The target was Immunity protein 10 from Micromonosporaceae, or possibly one domain of it. The binding site lay largely on loops rich in acidic and aromatic side chains, bordered by parts of strands and a helix.

Target sequence: MNTPRLHADAIDVWETDDDLTLTLNTGGVTLMHIRARYDGWIDEVINSAGVAGPGPSSWTLIGRELSLELGAKSAAVLGLPQDCLVRLDVDDEAISRVRAALLEILHSACYLVDTPEGRLRS

The starting design was a helical minibinder of 83 residues: GILEELQEELRIVKRQLMATKKFKKYLEYLIIQVKENGGVPNPKETIKLLEEAIVETEKVFAVLYAKHSIVRELIRLVKEALQ

All structures and changes in binding described here were computed, not measured. In the starting model, the binder's first helix ran from target E15 and D17 past Y38 and W41 to H107, while its second helix met target D17, D18, Y38, D39 and W41. Every mutation below was made in the binder.

Trial 1 combined Q33E, K67R and R72K, and its predicted affinity came out ahead of the starting design's. Positions 33 and 67 had no lasting contact with the target. Binder R72 had formed salt bridges with target D17 and D18, whereas K72 kept the bridge to D18 and only rested against D17. Elsewhere, binder L10 and L17 gained contacts, while K14 lost its bridge to target D17 and Y65 lost touch with target Y38. No single mutation could be credited, and all three were carried forward.

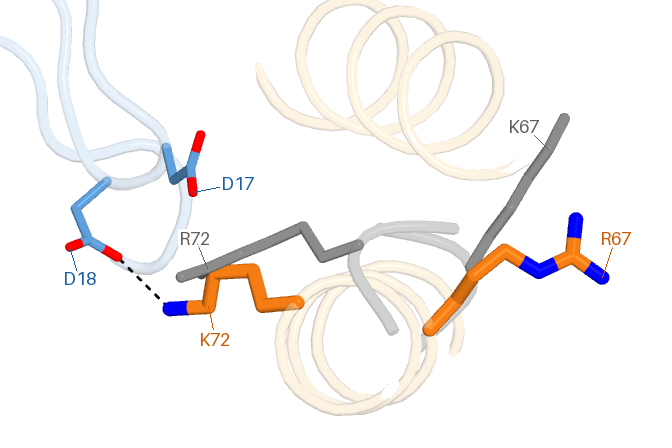
R72K and K67R with target D17 and D18, showing old side chains in gray, new ones in orange and target residues in blue. Dashes in these pictures mark polar contacts in a single prediction; the text follows the consensus of the predictions, so the two can differ.

In trial 2, L17M and the reversion R67K increased the binder's predicted affinity. Binder L17 had touched target Y38, and the longer, flexible methionine reached D39 as well, while binder K21 gained contact with target H107. Position 67 still had no steady partner, although the two effects were not separated. Both mutations were kept.

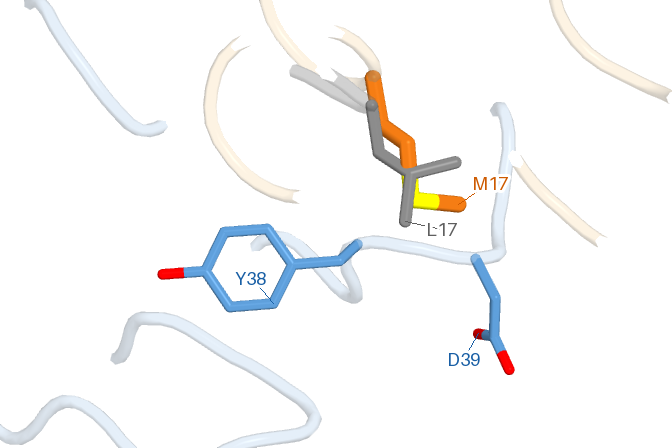
L17M beside target Y38 and D39.

The K72S variant of trial 3 was predicted to engage the target far less strongly than the best design so far. The lysine had paired with target D18, and with serine the binder could not be placed reliably. Serine is short and uncharged, so losing that salt bridge was a likely cause.

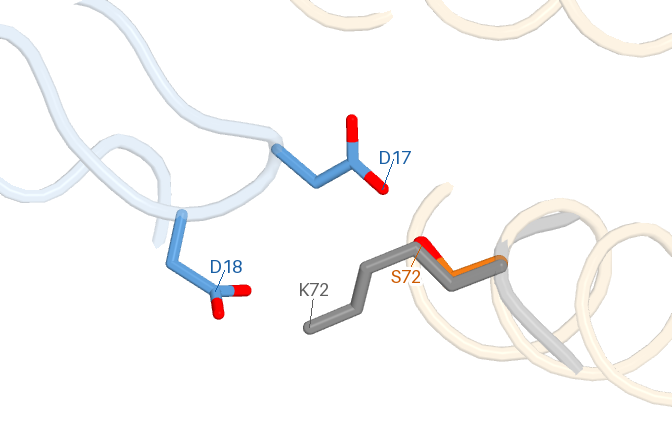
K72S laid onto the earlier design's pose, with target D17 and D18.

For K22Y in trial 4, the computation gave much weaker binding. Binder K22 had lain against target H107 and S122. The tyrosine hydrogen-bonded to the backbone of target I105 and touched L106, H107 and S108. Binder K25 also gained a salt bridge with target D43, while K21 lost touch with target H107. These contacts did not readily explain so large a drop.

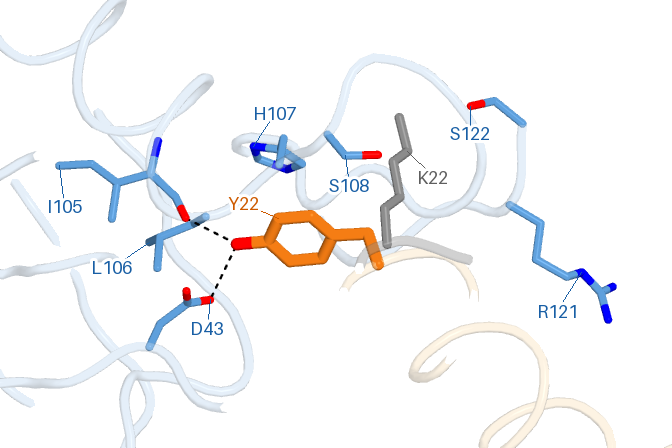
K22Y with target I105, L106, H107, S108 and S122.

Trial 5 made Y65L, whose predicted affinity came out about even with the best design so far. Leucine sat against target D39 as tyrosine had, though binder M18 lost contact with target H107. The aromatic ring and its hydroxyl thus seemed dispensable, but the mutation was not kept.

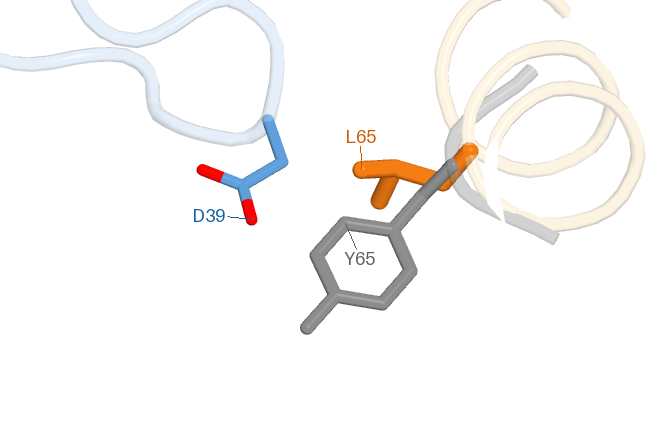
Y65L next to target D39.

In trial 6, K25E and Y65V sharply decreased the predicted affinity. Binder K25 had touched target S108, and Y65 had touched target D39; the variant gave no trustworthy complex. A new negative charge might have suited this acidic site poorly, but this trial alone could not divide the blame.

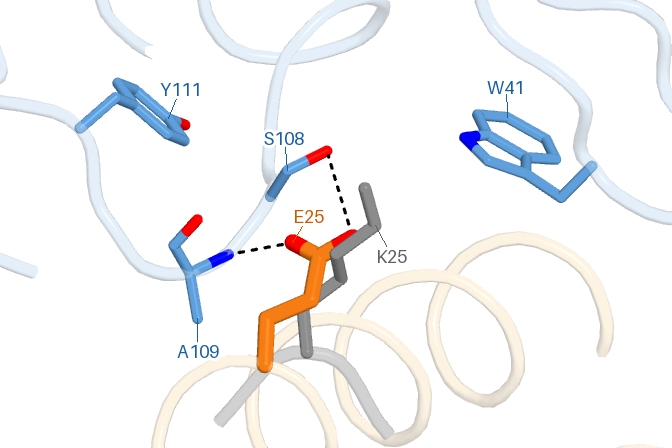
K25E with target W41, S108, A109 and Y111.

The K21R variant of trial 7 was expected to engage the target much less strongly than the best design so far. Binder K21 had donated hydrogen bonds to the backbone of target R37 and G40 while lying against W41 and H107. Arginine kept the charge yet yielded no dependable binding mode, suggesting that its broad guanidinium group could not fit where lysine's compact amine did.

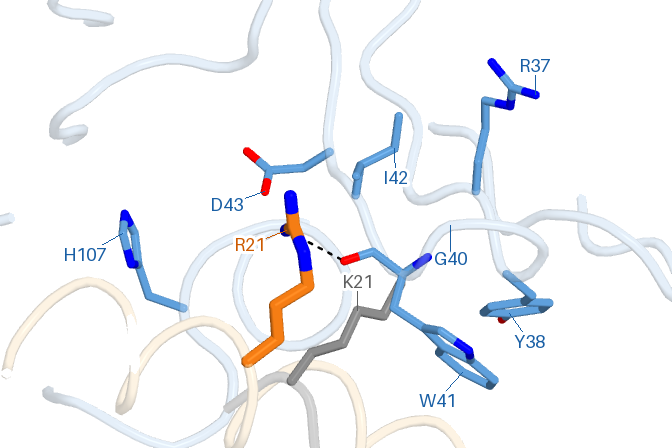
K21R among target R37, Y38, G40, W41 and H107.

Computed binding for M18Y, K22S and Y26L in trial 8 was far weaker. Binder M18 had nestled against target Y38, E104 and H107, K22 had met target H107 and S122, and Y26 had only grazed target A109. The variant's placement was uncertain. Crowding at position 18 and lost reach at 22 were both plausible causes.

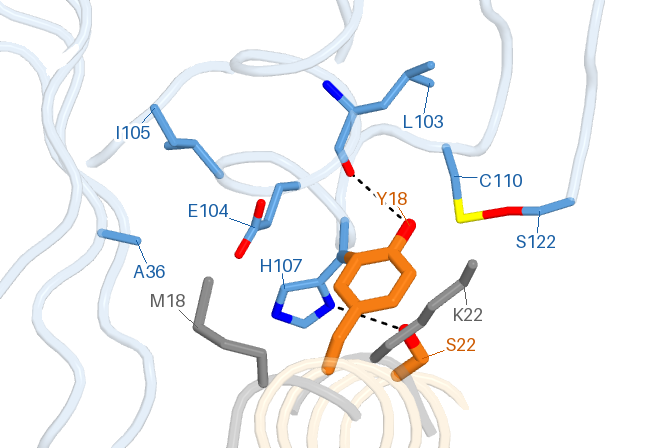
M18Y and K22S with target A36, L103, E104, H107 and S122.

Trial 9 joined K14R, F61S and Y65M, and its predicted affinity fell far behind the best design so far. Binder K14 had formed a salt bridge with target E15 and a hydrogen bond to the T16 backbone. Binder F61 had covered target D39 and W41, with Y65 also against D39. No reliable complex emerged, perhaps because the lysine's geometry or the phenyl ring's surface was missed.

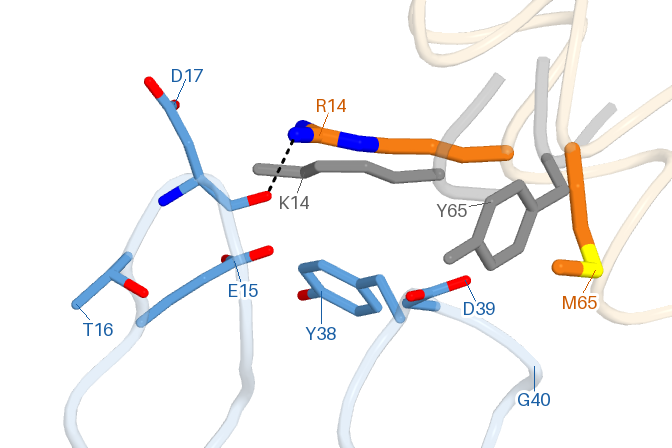
K14R and Y65M with target E15, T16, D17, Y38 and D39.

In trial 10, M17L, K21R and K24R greatly lowered the modelled affinity. Binder M17 had contacted target Y38 and D39, and both lysines had leaned on target W41, but the new contacts could not be established. K21R had been damaging alone and could have accounted for the result, so little was learned about its companions.

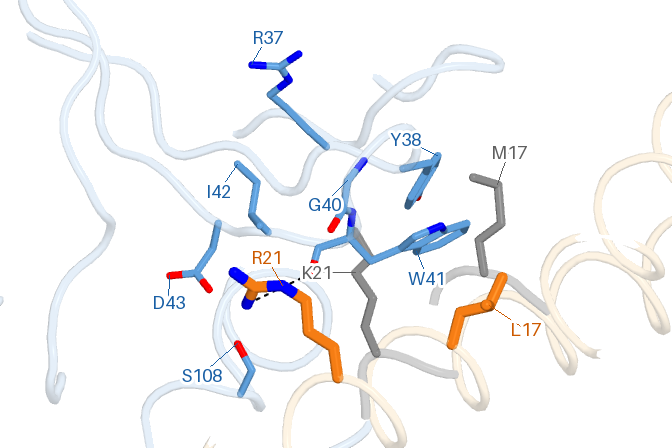
K21R and M17L with target R37, Y38, G40 and W41.

The K25S variant of trial 11 was predicted to engage the target more strongly than the best design so far. Lysine had merely rested against target S108, whereas serine hydrogen-bonded to both the backbone and the side chain of target H107. A small hydroxyl close to the helix probably suited this loop better than a long, mobile charge. The mutation was carried forward.

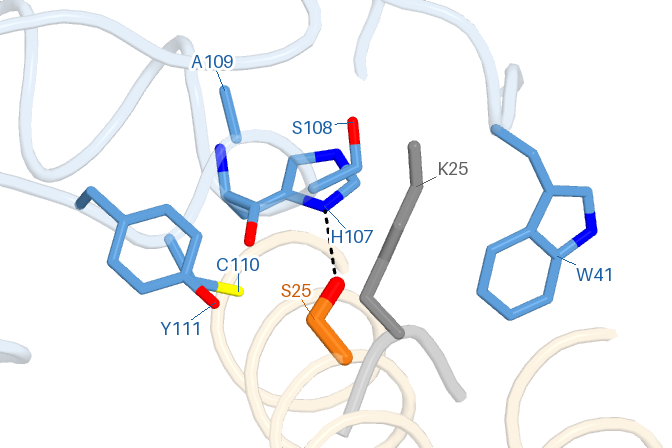
K25S with target W41 and the stretch from H107 to Y111.

For L10R in trial 12, computed binding was much weaker. Binder L10 had lain against target D17, and the arginine variant could not be positioned with confidence. A positive charge near an aspartate might have looked attractive, and the contacts did not explain the loss.

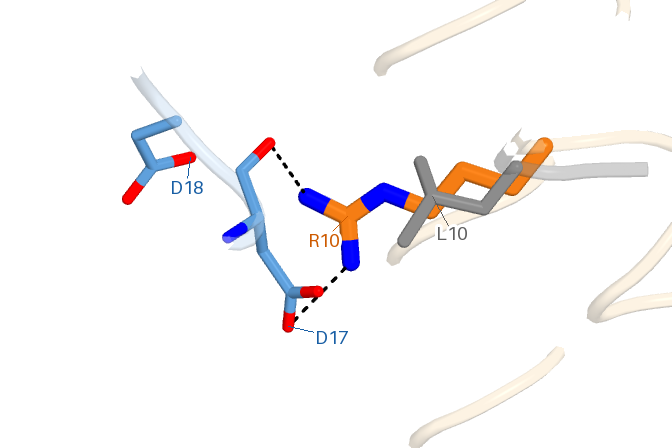
L10R near target D17 and D18.

Trial 13 brought together L10A, K21N and Y65K, and its predicted affinity came out far behind the best design so far. Binder L10 and Y65 had touched target D17 and D39 respectively, and K21 had by now been bonding to the backbone of target R37, Y38 and G40. The variant had no convincing placement. Asparagine was probably too short to make those bonds, though its effect was not isolated.

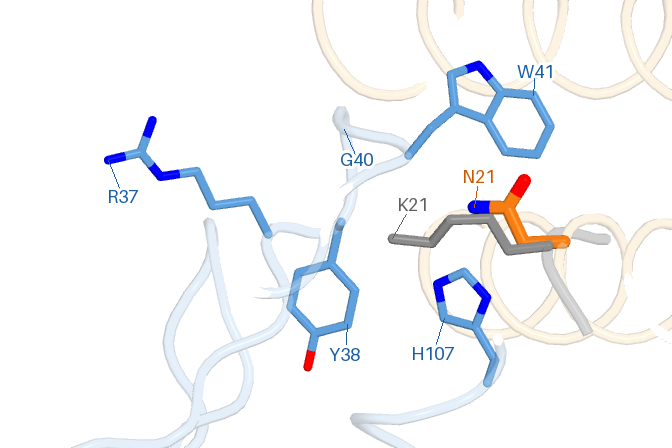
K21N laid onto the earlier design's pose, with target R37, Y38, G40, W41 and H107.

In trial 14, K21M decreased the predicted affinity by a wide margin. Methionine resembles lysine's hydrocarbon stem but cannot donate hydrogen bonds to the backbone of target R37, Y38 and G40, and no well-defined complex resulted. Together with K21R, this suggested that the position needed both lysine's amine and its slender shape.

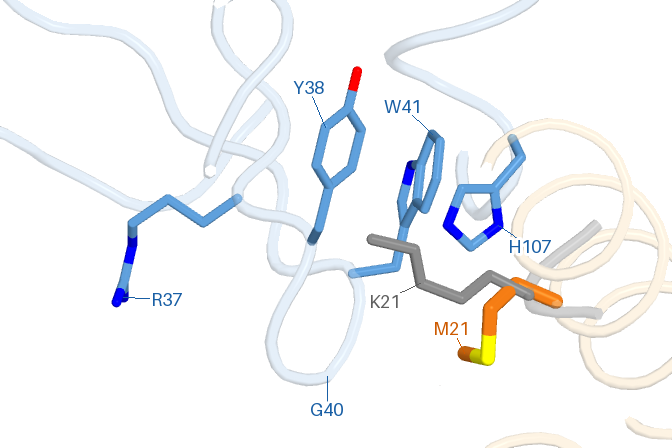
K21M among target R37, Y38, G40, W41 and H107.

The variant of trial 15, carrying L10K, K14Y and F61N, was modelled as engaging the target far less strongly than the best design so far. It replaced the binder's leucine at target D17, its salt-bridge partner for target E15 and its ring against target W41. Any of these could have mattered, and there was no reliable structure to inspect.

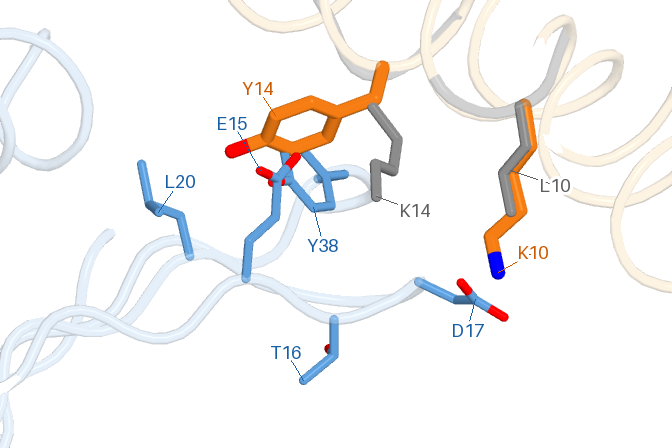
K14Y and L10K laid onto the earlier design's pose, with target E15, T16, D17 and Y38.

Computed binding for S25K, Y65V and H68R in trial 16 was much weaker. Binder K25 touched target S108 and A109 but lacked serine's hydrogen bonds to H107, and V65 only brushed target D39. Binder R68 kept histidine's bond to the target D17 backbone and added a salt bridge with D18. Target D17 also gained a bridge to binder K14 and lost contact with L10. The added charge pairs evidently did not offset the other changes.

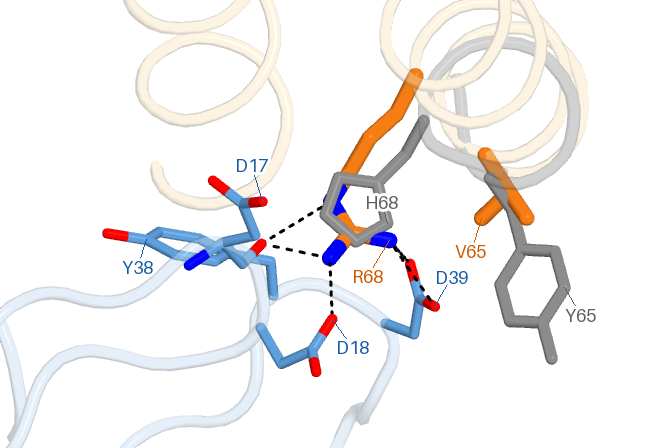
H68R and Y65V with target D17, D18, Y38 and D39.

Trial 17 made Y65V alone, and its predicted affinity came out ahead of the best design so far, so it was kept. Valine sat against target D39 as tyrosine had, and binder K22 gained a hydrogen bond to the target L103 backbone. The local contacts did not explain why valine helped when leucine had not. In hindsight, K25E was the likelier problem in trial 6, and S25K, H68R or both in trial 16.

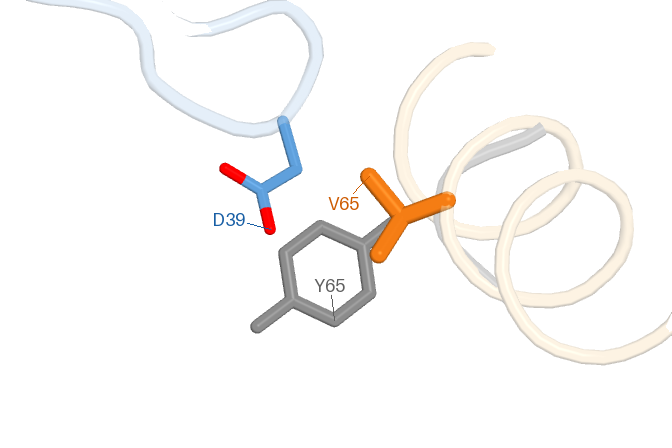
Y65V next to target D39.

This last variant was the best overall, with far stronger predicted binding than the start, from which it differed by L17M, K25S, Q33E, Y65V and R72K.

Final sequence: GILEELQEELRIVKRQMMATKKFKSYLEYLIIEVKENGGVPNPKETIKLLEEAIVETEKVFAVLVAKHSIVKELIRLVKEALQ

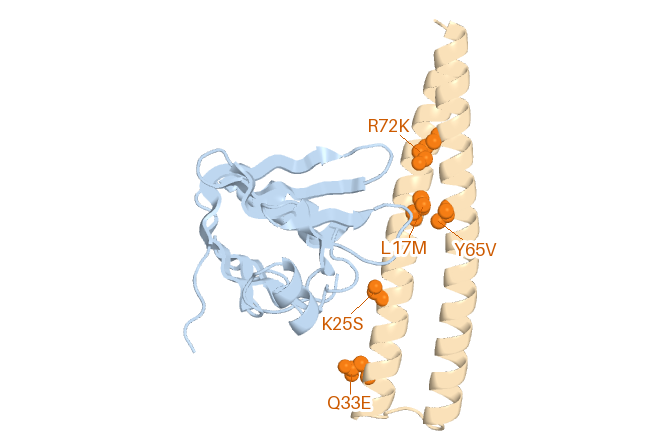
The whole final complex, with the target in pale blue, the binder in pale orange and side chains that differ from the start as orange spheres.

For this target, the predictions most clearly favored lysine at binder position 21, bonding to the backbone of target R37, Y38 and G40. They also favored leucine at 10, lysine over tyrosine at 22, a small hydrogen-bonding serine at 25, a compact valine at 65, and a long positive side chain at 72 facing target D18. Binder K14 paired with target E15, M17 and M18 flanked target Y38, and F61 covered target W41, although none of these was changed alone. The predictions argued against replacing K21 even with arginine or methionine, putting arginine at 10, shortening 72 to serine and, less certainly, placing an acid at 25. Extra contacts or salt bridges were no guarantee of tighter predicted binding.